The target was a MarR family protein, one of a group of transcriptional regulators. Its site was a largely helical surface, formed by the N-terminal region and a segment much later in the chain, and the binder was a nanobody (VHH). All structures and outcomes were computed rather than measured, so every effect on binding is a prediction.

Target sequence: MECSMTKVEIELFMREFADDYESKEMLRLLGRHPYCRFNLQALADSLGMKPKDLGRTINRLQEKGLVRTFESKDKALYALTENEAWRDLITKTAALDYRQMANLESVP

Starting nanobody, numbered sequentially rather than by an antibody scheme: QLQLVESGGGLVQAGGSMRLSCAASGSITGYVMGWHRQAPGKQRELVAAILGTATYYDDSVKGRFTISRDNTKNTVYLQMNSLKVEDTAVYYCARYVNGDPDLNYWGQGTQVTVSS

This is the structural model for those sequences.
């Protein structure tokens, strides 16, 4: 029972929020660092992408309420939403690929 | 403490329709919401679940039941069509956390009785 309900929860989350590679990886990054604020270059570096390639993903996740933006004088900073429901789900999902990717996480 | 209150249950003839509602005392946004049912002498089973627009249905109810939600009212619905005697059960609304039943919030349940 516990395993099948957890599987259903993950499947629903993936269908709703992480339907493409970039969205999945950005949410995983933010879920593993729920108190960090990233500038665009830091997001790009962490994801192995160019800053120009992240705009659509950032906009989509902002529209869904999963990413928030802070205005600084010169640059925007991006962080995980403060909504407790979304934070809980996103941090849990960022951890739940562990067993399916255990060999990747165990590689030094 | 989040409270979940089901309503809409009752007696209906086989082939009929019924709509259940589950009103939450707090936000349901970002949580998987679902309906379970428990017939006398049987284990509680998942019927349907929803997160955002994504939905899940048990095979026994696919095509007959529709789960939906209204986040502005913090309410989840279960539309049940083409009801069968086998659908007779107490229906429970739940808000899930990480697939751990001990952390989920449950309503008190509403009885659905389908007569032939």
């Amino acid at each position: 029972m516990e395993c099948s309900m957890t599987k259903v929860e993950i499947e629903l989350f993936m269908r709703e929020f992480a339907d493409d590679y970039e969205s999945k990886e950005m949410l995983r990054l933010l879920g593993r660092h729920p108190y960090c604020r990233f500038n665009l270059q830091a997001l790009a570096d962490s994801l192995g992408m160019k800053p120009k390639d992240l705009g659509r993903t950032i906009n989509r996740l902002q529209e869904k309420g999963l990413v928030r933006t802070f205005e600084s004088k010169d640059k925007a900073l991006y962080a995980l939403t403060e909504n407790e429901a979304w934070r809980d789900l996103i941090t849990k999902t960022a951890a739940l690929d562990y067993r399916q990717m255990a060999n990747l996480e165990s590689v030094p | 403490q989040l409270q979940l209150v089901e309503s809409g249950g009752g007696l209906v003839q086989a082939g009929g329709s019924m709509r259940l509602s589950c009103a939450a005392s707090g936000s349901i946004t970002g949580y998987v919401m679902g309906w379970h049912r428990q017939a006398p002498g049987k284990q509680r089973e998942l019927v349907a679940a929803i997160l955002g627009t994504a939905t899940y249905y048990d095979d026994s109810v696919k095509g007959r039941f529709t789960i939906s939600r209204d986040n502005t009212k913090n309410t989840v619905y279960l539309q049940m069509n083409s009801l069968k005697v086998e659908d007779t059960a107490v229906y429970y609304c739940a808000r899930y956390v990480n697939g751990d039943p001990d952390l989920n919030y449950w309503g008190q349940g509403t009885q659905v009785t389908v007569s032939s």

In the starting model, L51 of CDR2 sat against a hydrophobic cluster of target L12, F13, F17, W86 and L89, while binder T53 and T55 hydrogen-bonded to target E16 and R15. CDR1 met target E9, L12, A85 and W86, and CDR3 reached target E2, M5, E9 and K92.

Trial 1, Y56R+G99F+P101V, scored above the starting design and became the incumbent. In CDR2, R56 kept the tyrosine's contact with target V8 and added a salt bridge to E11. In CDR3, F99 retained the backbone hydrogen bond to target E9 and laid its ring against T6, E9, I10, L89, K92 and T93. Binder V101 left target E2 and only grazed M5 and T6. The added burial and charge pairing were plausible causes, although neither was isolated.

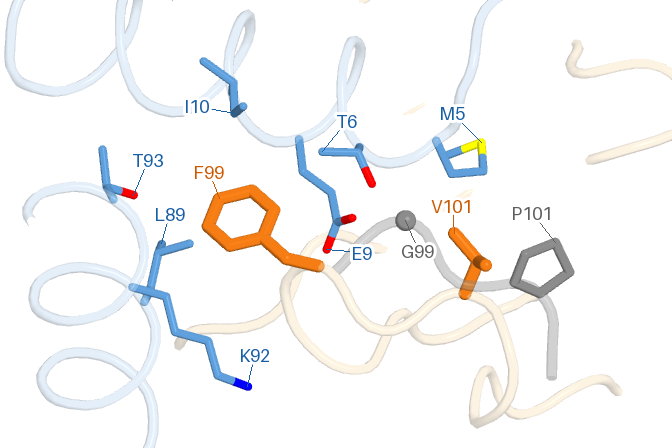
G99F+P101V with target M5, T6, E9, I10, L89, K92 and T93, the old binder overlaid on the new pose (old side chains gray, new orange, target blue). Only one of the repeated predictions is pictured each time, with dashes for its possible hydrogen bonds; only those that persist from model to model count as bonds in the text.

Trial 2, L51M+A54N+Y96I, was far inferior by the score. In the incumbent, L51 occupied the hydrophobic cluster, A54 lay against target L12 and E16, and Y96 against target M5. The variant could not be placed reliably, leaving no new contacts to explain the loss.

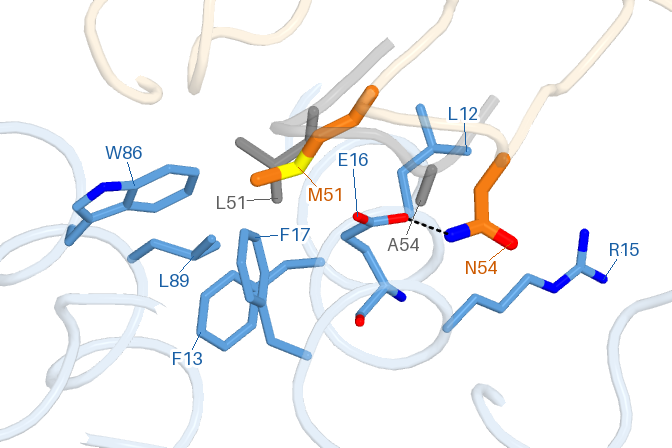
L51M+A54N with target L12, F13, R15, E16, F17, W86 and L89.

Trial 3, V32M+V97R, was predicted to boost binding and was carried forward. Whereas V97 had only brushed target E9, R97 formed salt bridges with E9 and D88, hydrogen-bonded to the A85 backbone and rested on L89. In CDR1, M32 contacted target V8 and E9 in place of E9 and L12. Pairing one arginine with acids on two helices may have outweighed the losses, which included the bond from binder F99 to target E9.

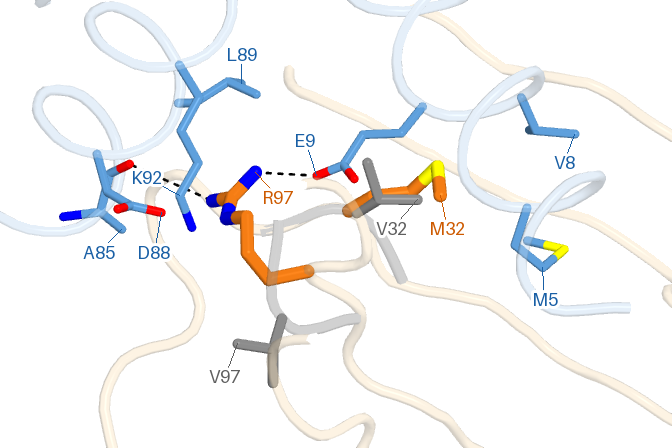
V32M+V97R with target M5, V8, E9, A85, D88, L89 and K92.

Trial 4, M32H+T55Y+R97S, scored far below the incumbent and gave no dependable binding geometry. Serine was probably too short to bridge target E9 and D88, but the substitutions beside target V8 and R15 could also have contributed.

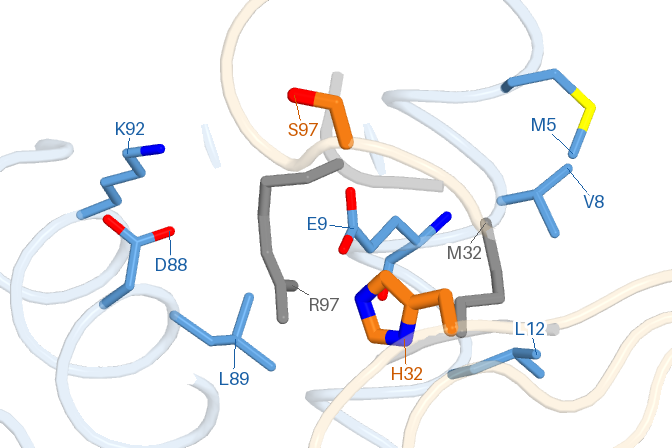
M32H+R97S overlaid on the earlier pose, with target M5, V8, E9, L12, D88, L89 and K92.

Trial 5, G30Y+L51K+Y96M+D100E, was predicted to be very harmful. The binder's placement was uncertain. A charged lysine would be costly to bury where L51 had met the target's hydrophobic cluster, though its effect could not be separated from the other mutations.

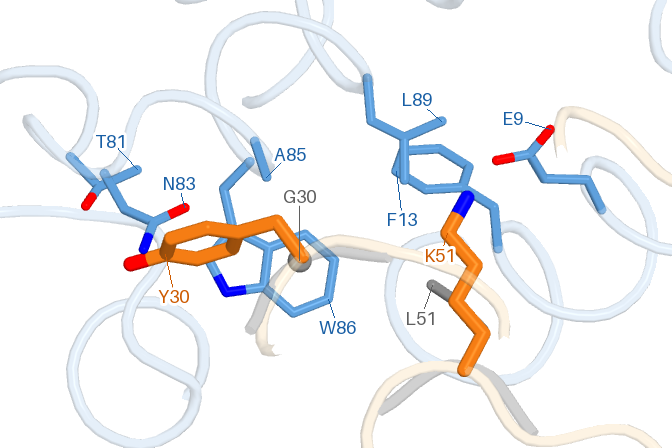
L51K+G30Y overlaid on the earlier pose, with target E9, F13, T81, N83, A85, W86 and L89.

Trial 6, T29I+M32V+R56Y+R97S, was expected to reduce affinity greatly. Binder Y56 still touched target V8 but lacked the salt bridge to E11, and S97 lost the bridges to target E9 and D88. Binder I29 gained packing against target W86, and V32 resumed its original contacts. These apparently could not replace the charge pairs.

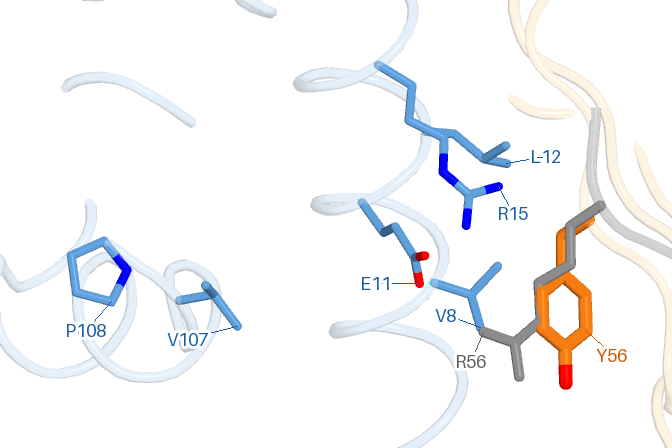
R56Y with target V8, E11, L12, R15, V107 and P108.

Trial 7, T29I+M32L+V101P, scored about level with the incumbent, which was retained. Binder L32 covered target V8 and E9 as methionine had, suggesting that either aliphatic side chain could serve. Binder I29 remained peripheral, and P101 gave up the valine's contact with target E2.

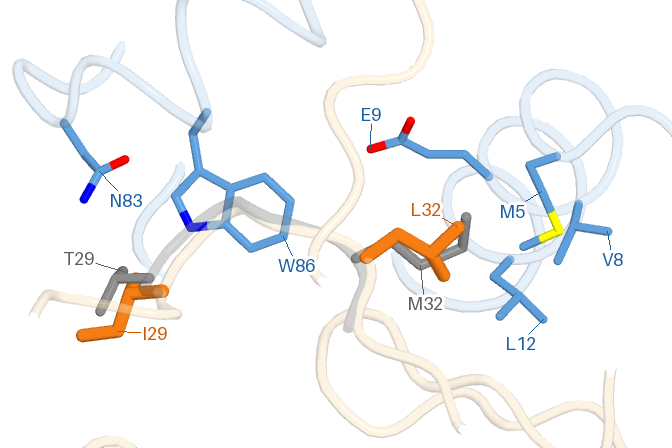
M32L+T29I with target M5, V8, E9, L12, N83 and W86.

Trial 8, Y31F+M32W+L51N+N98R, was predicted to diminish binding sharply, and no trustworthy complex emerged. Asparagine probably suited the hydrophobic cluster poorly, and tryptophan may have crowded target V8 and E9. The variant also replaced N98, whose backbone had bonded to target T6 and E9.

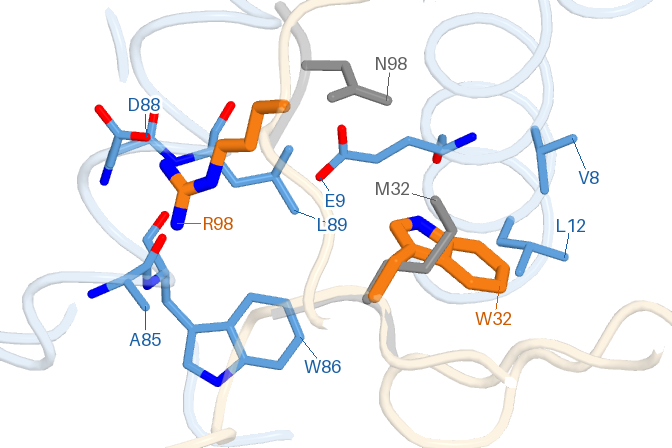
N98R+M32W overlaid on the earlier pose, with target V8, E9, L12, A85, W86, D88 and L89.

Trial 9, T29I+T53A+T55D+V101P, was superior by the score and became the incumbent. Binder A53 lost the threonine's side-chain hydrogen bond to target E16 but kept the backbone bond, and D55 kept its backbone bond to target R15. Binder I29 and P101 matched their predecessors' contacts, while M32 gained target L12 and F99 gained target L96. The contacts did not clearly explain the gain. Aspartate may have complemented the positive charge of target R15, although no salt bridge appeared.

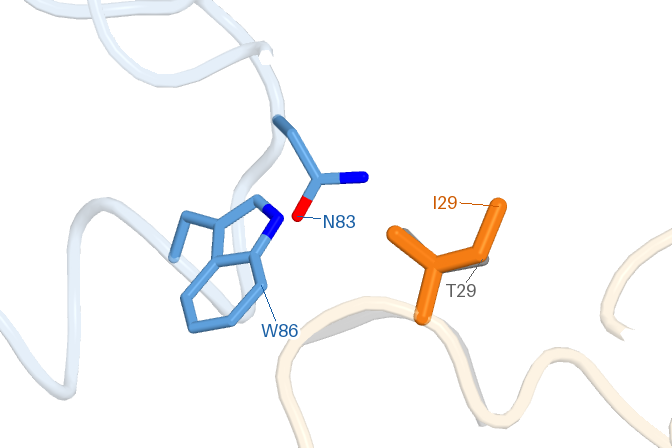
T29I with target N83 and W86.

Trial 10, G30Q+A49I+P101D, scored far below the new incumbent. Binder Q30 added packing against target N83, A85 and W86, as did I49 against target V8 and L12. However, D101 brought a negative charge close to target E9, and R97 lost its bridge to target D88. Repulsion and a disturbed CDR3 plausibly outweighed the extra packing.

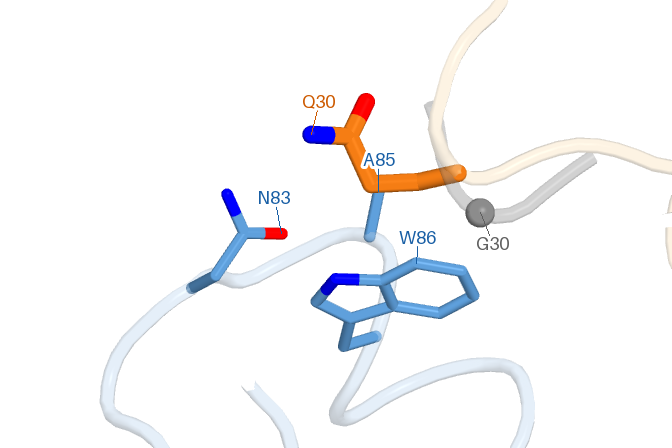
G30Q with target N83, A85 and W86.

Trial 11, Y31M+A53R+N98Y, was expected to reduce affinity substantially. Binder N98 had hydrogen-bonded to target E9 and the M5 backbone, whereas Y98 only leaned on target L89. Binder M31 lost the contact with target A85, and R53 formed no salt bridge with the nearby target E16. The bridge from R97 to target D88 also disappeared, so lost polar interactions were a likely cause.

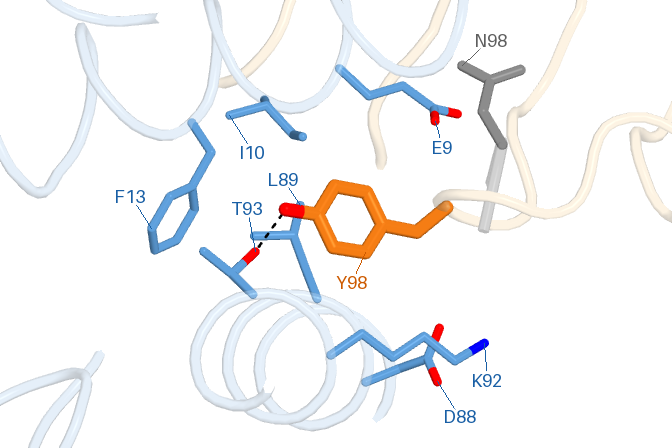
N98Y with target E9, I10, F13, D88, L89, K92 and T93.

Trial 12, Y31W+L51I+Y96L+R97K, was greatly inferior by the score. Binder K97 kept the bond to the target A85 backbone but neither salt bridge, suggesting that arginine's broad guanidinium group mattered beyond its charge. The β-branched I51 no longer reached target W86 or L89, and L96 scarcely met target M5. Binder W31 preserved the contact with target A85.

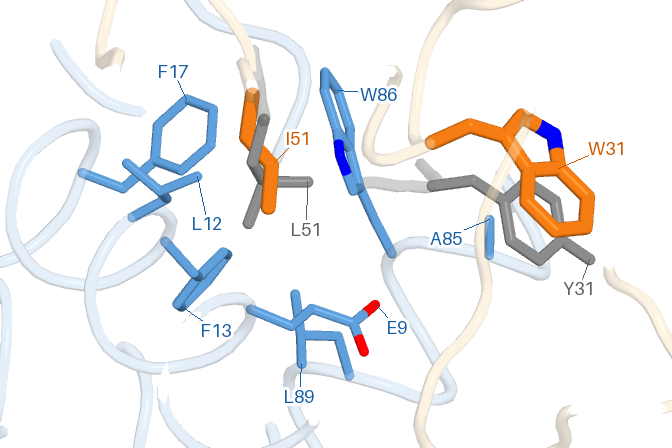
L51I+Y31W with target E9, L12, F13, F17, A85, W86 and L89.

Trial 13, G30E+I50L, was predicted to be harmful. Binder E30 gained a hydrogen bond to target N83 and packing against A85 and W86, while position 50 stayed marginal. Yet M32 lost target V8 and L12, and R97 lost target D88. A side chain at position 30 may have shifted the neighboring loops.

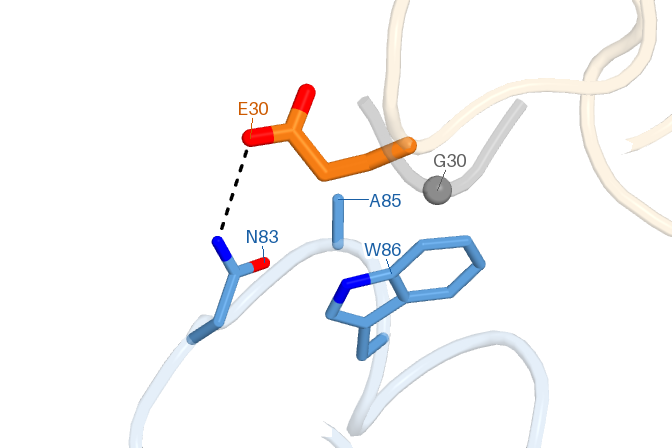
G30E with target N83, A85 and W86.

Trial 14, I50V+R56Y+Y96W+R97Q, scored far below the incumbent, with no convincing placement on the target. Both interface arginines became neutral residues, which presumably forfeited the charge pairing with target E9, E11 and D88.

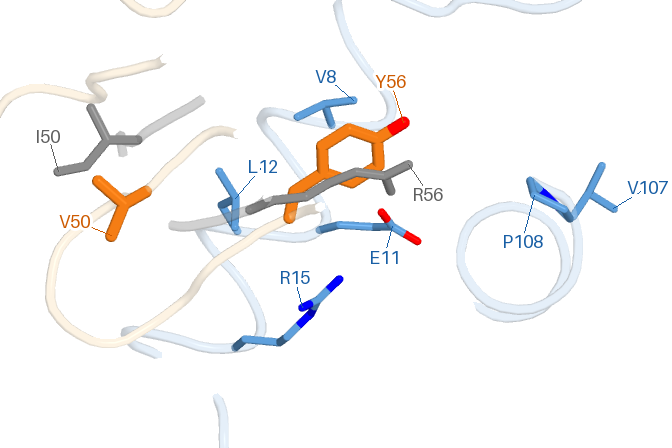
R56Y+I50V with target V8, E11, L12, R15, V107 and P108.

Trial 15, Y31T+L51F+D100T, was predicted to diminish binding severely. Binder F51 reached target E16 and F17 but left W86, and neither T31 nor T100 held a stable contact. Binder M32 changed partners and R97 lost target D88, consistent with a rearrangement around the larger residue at 51 or the smaller one at 31.

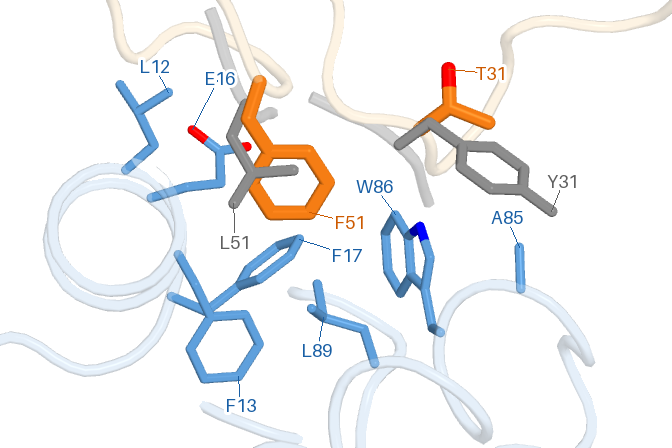
L51F+Y31T with target L12, F13, E16, F17, A85, W86 and L89.

Trial 16, G30L+G52Y+A53K, was far inferior by the score. Replacing the glycines added packing, L30 against target N83 and W86 and Y52 against target E16. However, K53 lost the backbone bond to target E16, R97 lost target D88, and N98 lost target M5. The added bulk may have displaced these interactions.

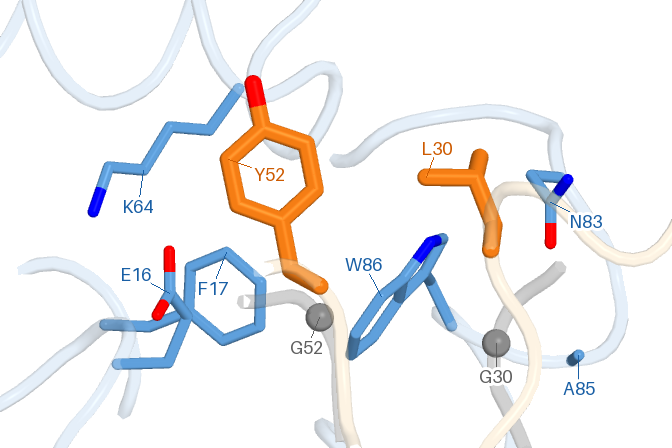
G30L+G52Y with target E16, F17, K64, N83, A85 and W86.

The best design overall came from trial 9 and scored far above the start, with a confidently modeled interface. It carried T29I+V32M+T53A+T55D+Y56R+V97R+G99F, position 101 having returned to proline.

Final sequence: QLQLVESGGGLVQAGGSMRLSCAASGSIIGYMMGWHRQAPGKQRELVAAILGAADRYDDSVKGRFTISRDNTKNTVYLQMNSLKVEDTAVYYCARYRNFDPDLNYWGQGTQVTVSS

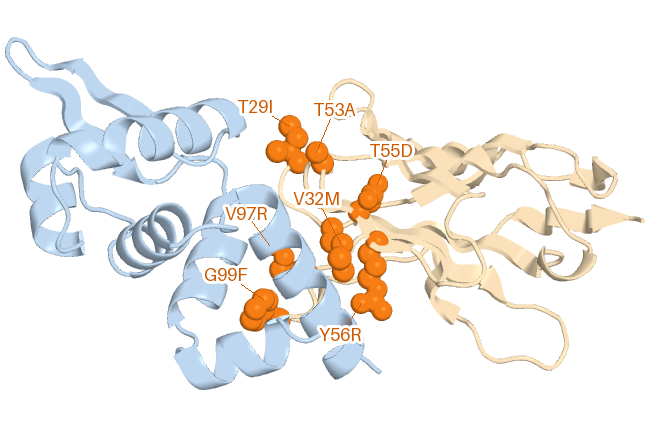
The final complex, with the target pale blue, the binder pale orange and side chains differing from the start as orange spheres.

Taken together, the predictions favored a binder that paired the target's acids while covering the hydrophobic surface of its helices, although no mutation was tested alone. They favored arginine at binder position 97 for target E9 and D88, and at 56 for target E11. Hydrophobic contact rested on leucine at 51 against target L12, F13, W86 and L89, phenylalanine at 99 against target I10, L89, K92 and L96, and methionine or perhaps leucine at 32. Binder Y31 and Y96 supplied flanking packing, N98 supplied hydrogen bonds, and small residues at 53 and 55 kept backbone bonds to target E16 and R15. The predictions disfavored every combination that replaced binder L51 or R97, even conservatively, enlarged G30 or G52, or put an acid at 101 near target E9. Extra packing did not pay when the salt bridge from binder R97 to target D88 was lost.